# Fitting a nanobody to a helix-and-loop site on an FMN reductase-like protein

How can one binder suit both the exposed leucines of a helical surface and a neighbouring loop that mixes prolines with acidic residues? This is the chemical problem posed by a site on an NADPH-dependent FMN reductase-like domain-containing protein from Alteromonadaceae. All structures and binding outcomes here are computed predictions, not measurements.

Target sequence: MKVAVICGSQRKSSQTAKVGQYAVNHLTDLGHDTYFLDLAVHPLTNFDDSFWSEPSGTLQTQWQPISDELKSADALIVITPDWHGMVPSCLKNFFLYCGVKETANKPGLIIALSASTGGYLPVAELRISSSKNNRICWIPDHLIIRNVKACFNTPCPSEDKDDTYIQARFSHSLGLLLQYAVGLSGVRESAVADYKTYPFGM

Starting nanobody: QVQLQESGGGLVQAGGSLRLSCTTSGFDISSAFLSWFRQAPGEEREFVGRIENIFGLTRYADSVKGRFTISRDNAKNTFYLQMNSLKTEDTAVYYCAAFDSGDRDLYWGQGTQVTVSS

In silico complex, binder last:
Amino acid sequence: MKVAVICGSQRKSSQTAKVGQYAVNHLTDLGHDTYFLDLAVHPLTNFDDSFWSEPSGTLQTQWQPISDELKSADALIVITPDWHGMVPSCLKNFFLYCGVKETANKPGLIIALSASTGGYLPVAELRISSSKNNRICWIPDHLIIRNVKACFNTPCPSEDKDDTYIQARFSHSLGLLLQYAVGLSGVRESAVADYKTYPFGM
Amino acid sequence: QVQLQESGGGLVQAGGSLRLSCTTSGFDISSAFLSWFRQAPGEEREFVGRIENIFGLTRYADSVKGRFTISRDNAKNTFYLQMNSLKTEDTAVYYCAAFDSGDRDLYWGQGTQVTVSS
């Protein structure tokens, strides 16, 4: 399969990118293809209506190679820090670019990161806001990695049982994501999911 | 009560091979992360390799990649470390460890000495 790993931090060399690279390495070791997008390294111009009004404009030109990678993905992993209880603006902006071709009826795994005790509010934000025209199928599991500086810091498990626990939870949630990717391929191939009759959600 | 016991340690010449076993009781290894660690004198304990419960994926420290292999036999509640092309740097006490997701706890064996002579 191909899995897109989206790092939703605006900070270069972020804890988000660290966890994203762990996910890429894990998927590669399992024999899957990956697309790694770090929004701090490849920022998108703030979305505006020129995306629709200028088909050869800057927004479309910038988006097209990312869109091509997402179209061929079977699943998404979306990794977000908890900034002020929100996803960062770059991640919200990324979802404004995404449509049926990129994300519809694809399973998604949310991984939220916190330096301390937060992380749940970004999960809730993504779950409530990503259905209308993105049509992402967030799987019924997610990760909240608290004290993320102490986790995922090696290619190998530490002796720390909390780091070991969250790595085991990652493997479990990834297994669930991959099973949903198998199941949802049938939904994407169905005639009802062509969105010709109802191209826009409610 | 969970117990882990290593066996198969000993003295081996450089370039030789050795197979360590970790026999477990009170614990179903089919659902666990199973790891090997080692500790040389005067050094901190370091990761050697792991086999994961969901995918059977193995990971190894860079210093042992291509030379060491982890495997398991769920029917015997035992997992193994096959060590090939041994180097004097591999001399250490080797520990098996198992993480039980149900207990959220990491269990350790007592250790077995491996000595690689030149």

Numbering is sequential along each chain and follows no antibody scheme. Each step is compared with the working design, meaning the best so far.

## 1. F99L

Binder F99, in CDR3, rests against target T164, Y165 and A168. What happens when it becomes leucine?

Result: The two designs are about level by the score, so F99 stays. Leucine keeps target T164 and Y165 but loses A168. Elsewhere, binder I54 gains target H172, and binder L106 shifts from target E159 to K161. A nonpolar side chain apparently serves here without a ring.

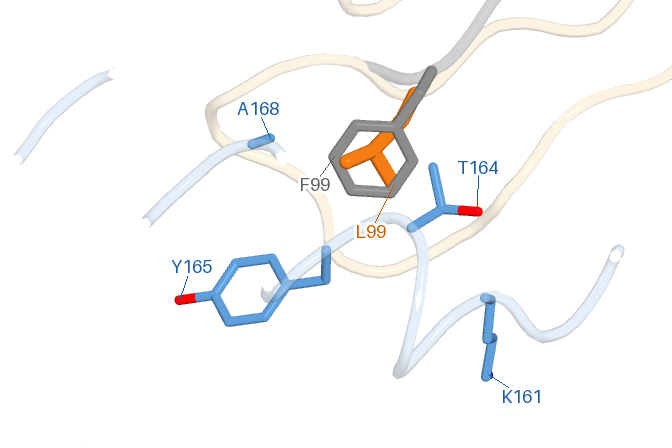
F99L beside target K161, T164, Y165 and A168, with the old side chain gray, the new one orange and target residues blue. These views use one predicted model apiece and draw its polar contacts as dashes; the discussion ignores those that don't recur across predictions.

## 2. L57F/R104L

Binder L57 lies against target H26, D29 and L30, while binder R104 packs against and hydrogen-bonds to target Y165. How does this pair of swaps fare?

Result: It is far inferior by the score and is dropped. No reliable pose emerges. Crowding at position 57 or the loss of arginine's hydrogen bond could be responsible.

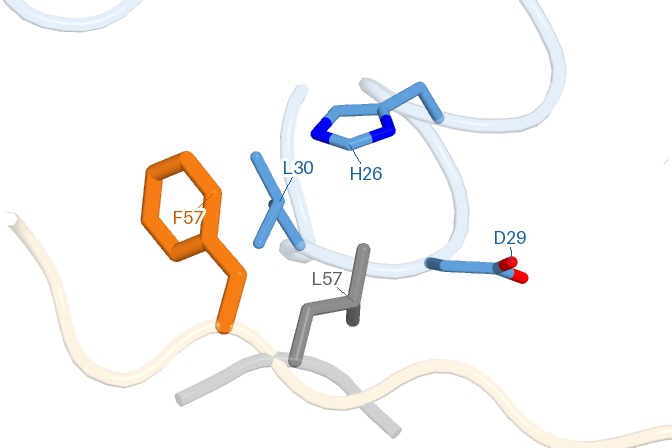
L57F beside target H26, D29 and L30.

## 3. R50W/I54Q

In CDR2, binder R50 touches target P157 and hydrogen-bonds to Q167, while binder I54 only grazes target S171 and H172. What do tryptophan and glutamine change?

Result: By the score, the variant is roughly tied, and neither swap is kept. W50 lies against target C156 and P157 without the hydrogen bond, Q54 meets target S171, H172 and G175, and binder F33 gains target P157. Added packing may offset the lost bond.

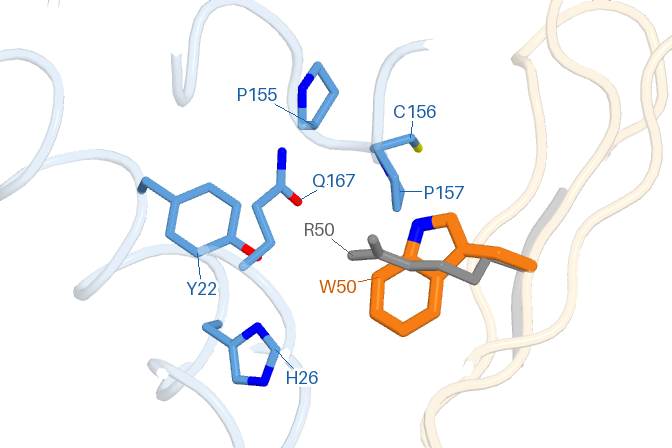
R50W near target C156, P157 and Q167.

## 4. F99D/S101I

Binder F99 covers target T164, Y165 and A168, and binder S101 just brushes that alanine. What follows from an aspartate and an isoleucine?

Result: The variant is far inferior by the score and is set aside, with no dependable pose. Burying a charge at position 99 is a plausible cost, though S101I may contribute.

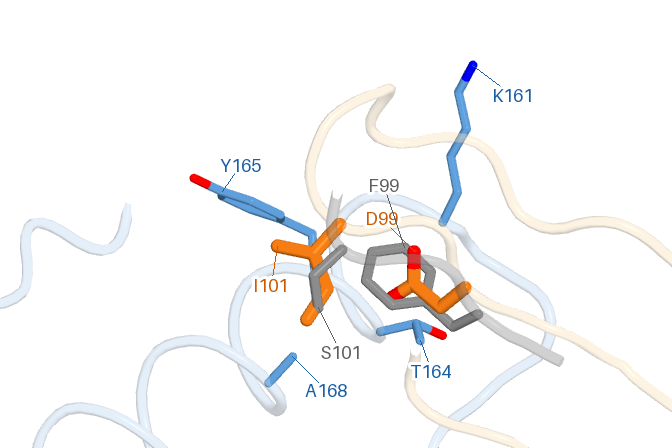
F99D/S101I beside target K161, T164, Y165 and A168.

## 5. S35G/R50K

Binder S35 skims target P157, and binder R50 engages target P157 and Q167. How do glycine and lysine compare?

Result: Inferior by the score, the pair is discarded. G35 still skims target P157, and K50 only brushes target Y22, C156, P157 and Q167. Neighbouring contacts rearrange: binder F47 trades target C156 and P157 for P155, and binder F37 trades target E159 for P157. Since tryptophan is tolerated in step 3, packing may matter more than charge at position 50, although glycine could also unsettle this face.

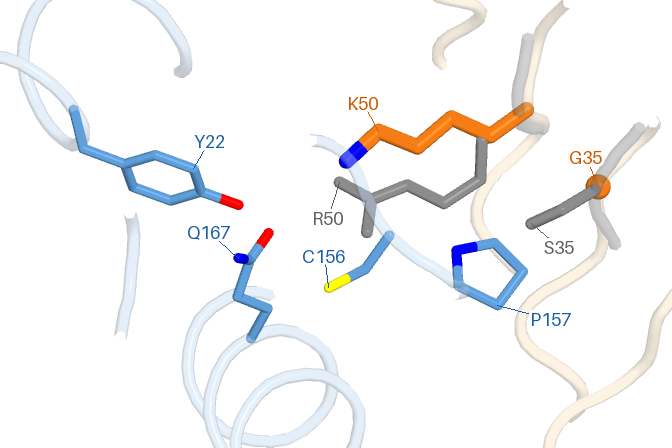
S35G/R50K near target Y22, C156, P157 and Q167.

## 6. E52R/D105E

Binder E52, in CDR2, hydrogen-bonds to target H26 and S171, while binder D105 scarcely reaches target K161. What comes of reversing one charge and extending the other side chain?

Result: The score places this variant as far inferior, and it is dropped without a trustworthy pose. Arginine cannot accept hydrogen bonds as glutamate does, which makes E52R the likelier, though unproven, cause.

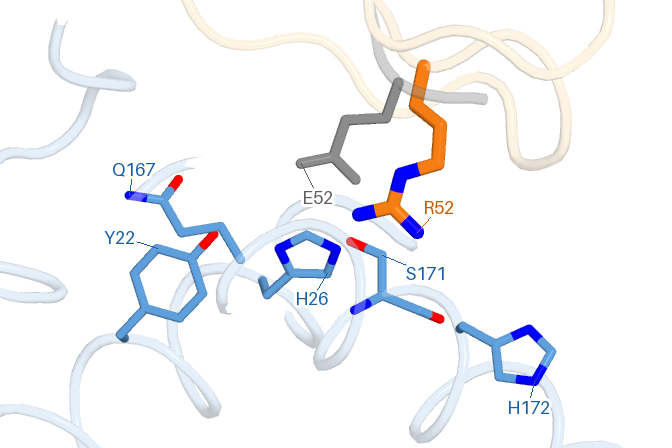
E52R, overlaid on the working design's pose, near target H26, Q167 and S171.

## 7. E52Y

What if binder E52, the partner of target H26 and S171, changes alone to tyrosine?

Result: This swap is also far inferior by the score, so E52 remains. No pose is predicted with confidence. Both replacements are bulkier and lack the carboxylate, suggesting that this polar spot suits a compact hydrogen-bond acceptor.

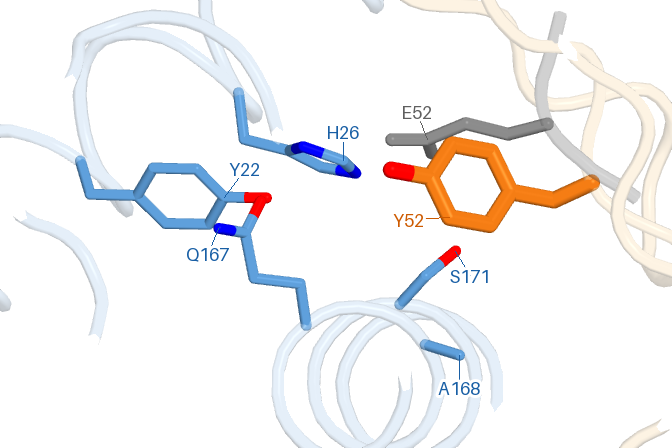
E52Y near target H26, Q167 and S171.

## 8. S31N/A32Y

Binder S31 and A32, in CDR1, make no lasting contact with the target. What do larger side chains do?

Result: The score is essentially unchanged, and the working design stands. Neither new residue settles against the target. A salt bridge appears between binder R104 and target D162, without evident benefit.

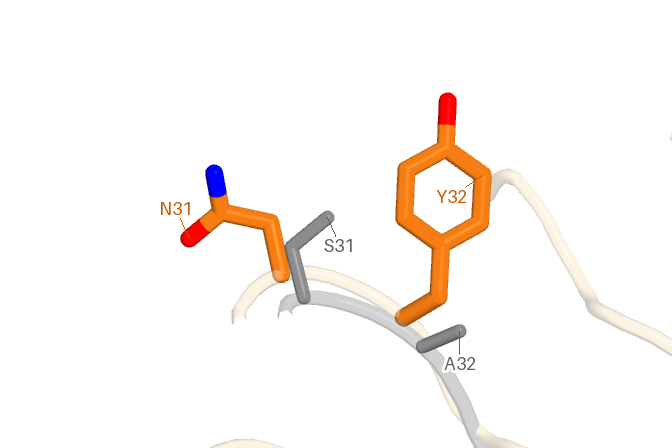
S31N/A32Y, with no target residue close enough to draw.

## 9. F55Y/R104K

Binder F55, in CDR2, nestles among target L30, S171, L174, G175 and L178, and binder R104 bonds to target Y165. How do two chemically conservative swaps fare?

Result: Together they are far inferior by the score and are not kept. The pose is uncertain. A hydroxyl may be costly among leucines, or lysine may fail to replace arginine's contacts. As in step 2, the role of R104 is not isolated.

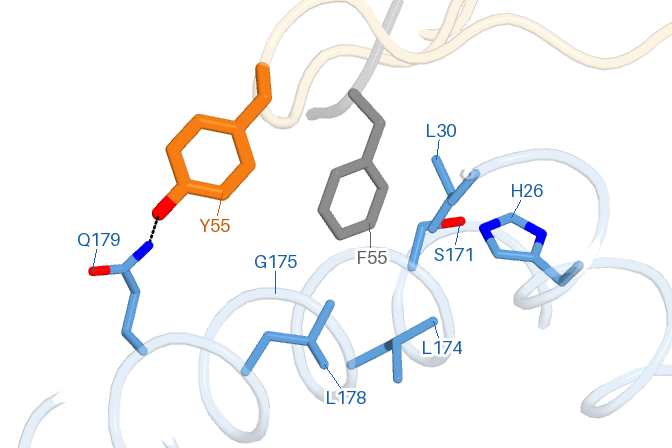
F55Y among target L30, S171, L174, G175 and L178.

## 10. F55R

Binder F55 faces the patch around target L30, L174 and L178. What is the effect of arginine alone?

Result: Arginine is far inferior by the score, and F55 stays. There is no reliable pose to inspect, but the leucines probably offer a charged group nothing in return for the water it sheds.

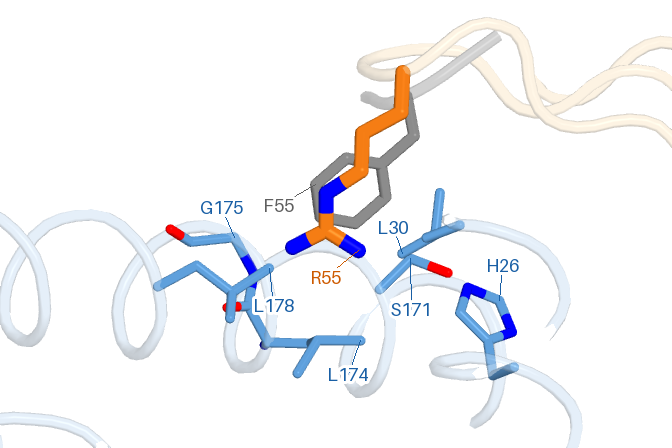
F55R, overlaid on the working design's pose, near target L30, L174 and L178.

## 11. F33W

Binder F33, in CDR1, lies on target helix residues Q167, A168 and S171. How does a larger ring system compare?

Result: F33W is superior by the score and enters the working design. W33 keeps target Q167 and A168 but loses S171. Binder R50 gains a hydrogen bond to the backbone of target P155, while binder R59 loses its bond to target H26. The broader indole may cover the helix better, though the contacts do not clearly explain the gain.

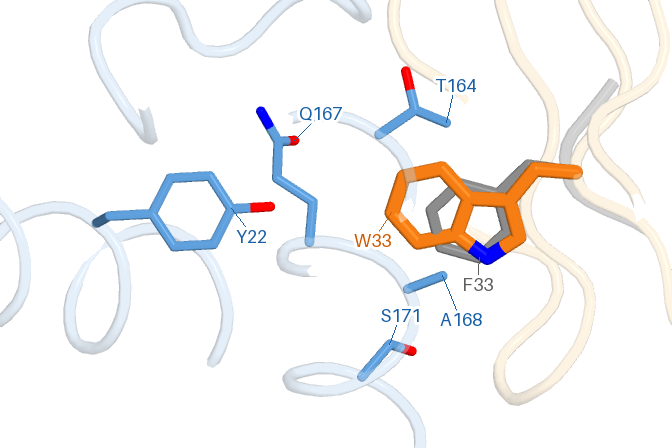
F33W beside target Q167, A168 and S171.

## 12. S31K/L106F

Binder S31 has no steady partner, and binder L106, in CDR3, touches target E159. What do lysine and phenylalanine bring?

Result: The pair is far superior by the score, and both swaps are carried forward. F106 spans target E159, K161 and T164. Binder I54 gains target S171, and binder R50 loses its backbone bond. Since K31 makes no steady contact, the likelier source is the ring packing where loop meets helix, but neither swap is tested alone.

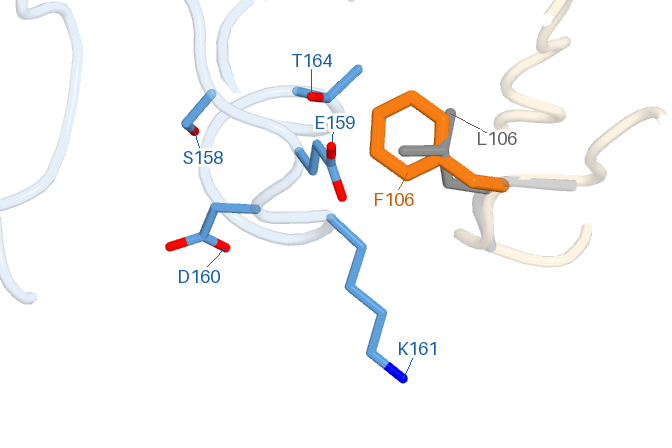
L106F beside target E159, K161 and T164.

## 13. F55Q/F106Y

Binder F55 occupies the target's leucine patch, and binder F106 contacts target E159, K161 and T164. What happens when both become more polar?

Result: The variant is inferior by the score, so both phenylalanines remain. Q55 touches target L30 and hydrogen-bonds to the side chain and backbone of S171, but gives up L174, G175 and L178. Y106 keeps the ring's contacts and adds a hydrogen bond to target T164. The new bonds seemingly fail to repay the lost nonpolar packing.

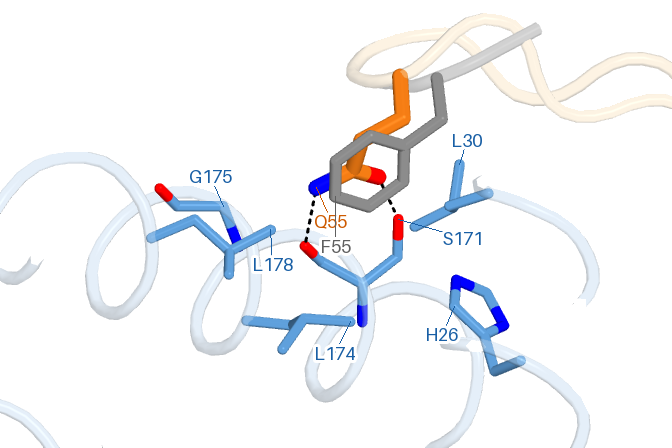
F55Q among target L30, S171, L174, G175 and L178.

## 14. A32H/G102R

Neither binder A32 in CDR1 nor binder G102 in CDR3 consistently touches the target. How do histidine and arginine fare?

Result: Superior by the score, this variant becomes the working design. Neither new residue holds a target contact, but binder W33 now reaches target T164. An indirect effect on loop shape or overall charge is possible, and the contacts leave the cause open.

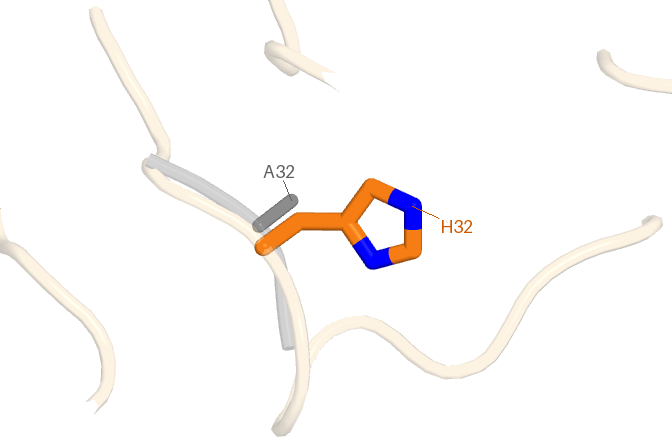
A32H, with no target residue close enough to draw.

## 15. F99H

Binder F99 now sits against target K161, T164 and Y165. What does histidine's ring do in its place?

Result: The swap is far inferior by the score and is rejected. H99 keeps target T164 and Y165 but loses K161. Binder W33 loses target T164 and binder S101 loses target Y165, although binder R104 gains a salt bridge to target D162. Given leucine's tolerance in the starting design, nonpolar character probably matters more here than aromaticity.

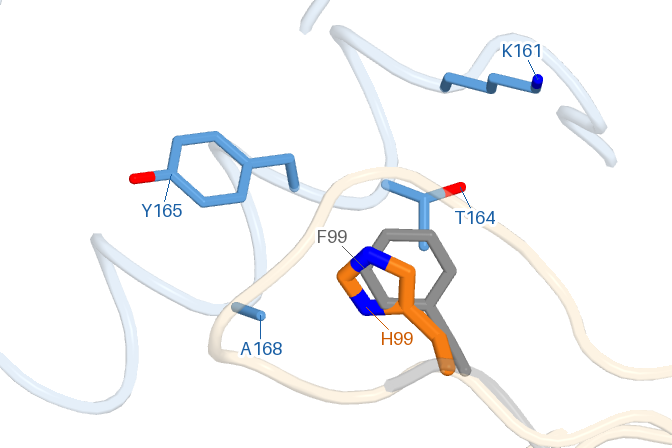
F99H beside target K161, T164, Y165 and A168.

## What this target wants

The best design carries S31K/A32H/F33W/G102R/L106F. It is far superior to the start by the score, and its interface is confidently predicted.

Final sequence: QVQLQESGGGLVQAGGSLRLSCTTSGFDISKHWLSWFRQAPGEEREFVGRIENIFGLTRYADSVKGRFTISRDNAKNTFYLQMNSLKTEDTAVYYCAAFDSRDRDFYWGQGTQVTVSS

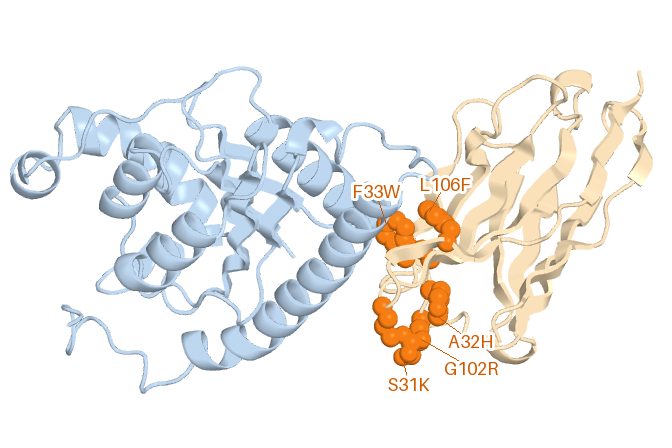
The whole final complex, with the target pale blue, the binder pale orange and side chains that differ from the start as orange spheres.

Along the target's helices, the predictions favor broad nonpolar side chains on the binder: phenylalanine at 55 for the leucine patch, tryptophan at 33, a hydrophobic residue at 99 and probably an aromatic ring at 106.

They also favor keeping binder E52 as a hydrogen-bond partner for target S171 and, less certainly, binder R104 against target Y165. Binder F47 and R50 cover target P157, and binder L57 lies by target L30. Modelled salt bridges join binder R45 to target E159 and binder R59 to target D29, though no swap tests them.

The predictions disfavor charged or polar replacements at binder positions 55 and 99, bulky replacements for E52, and trading nonpolar packing for extra hydrogen bonds.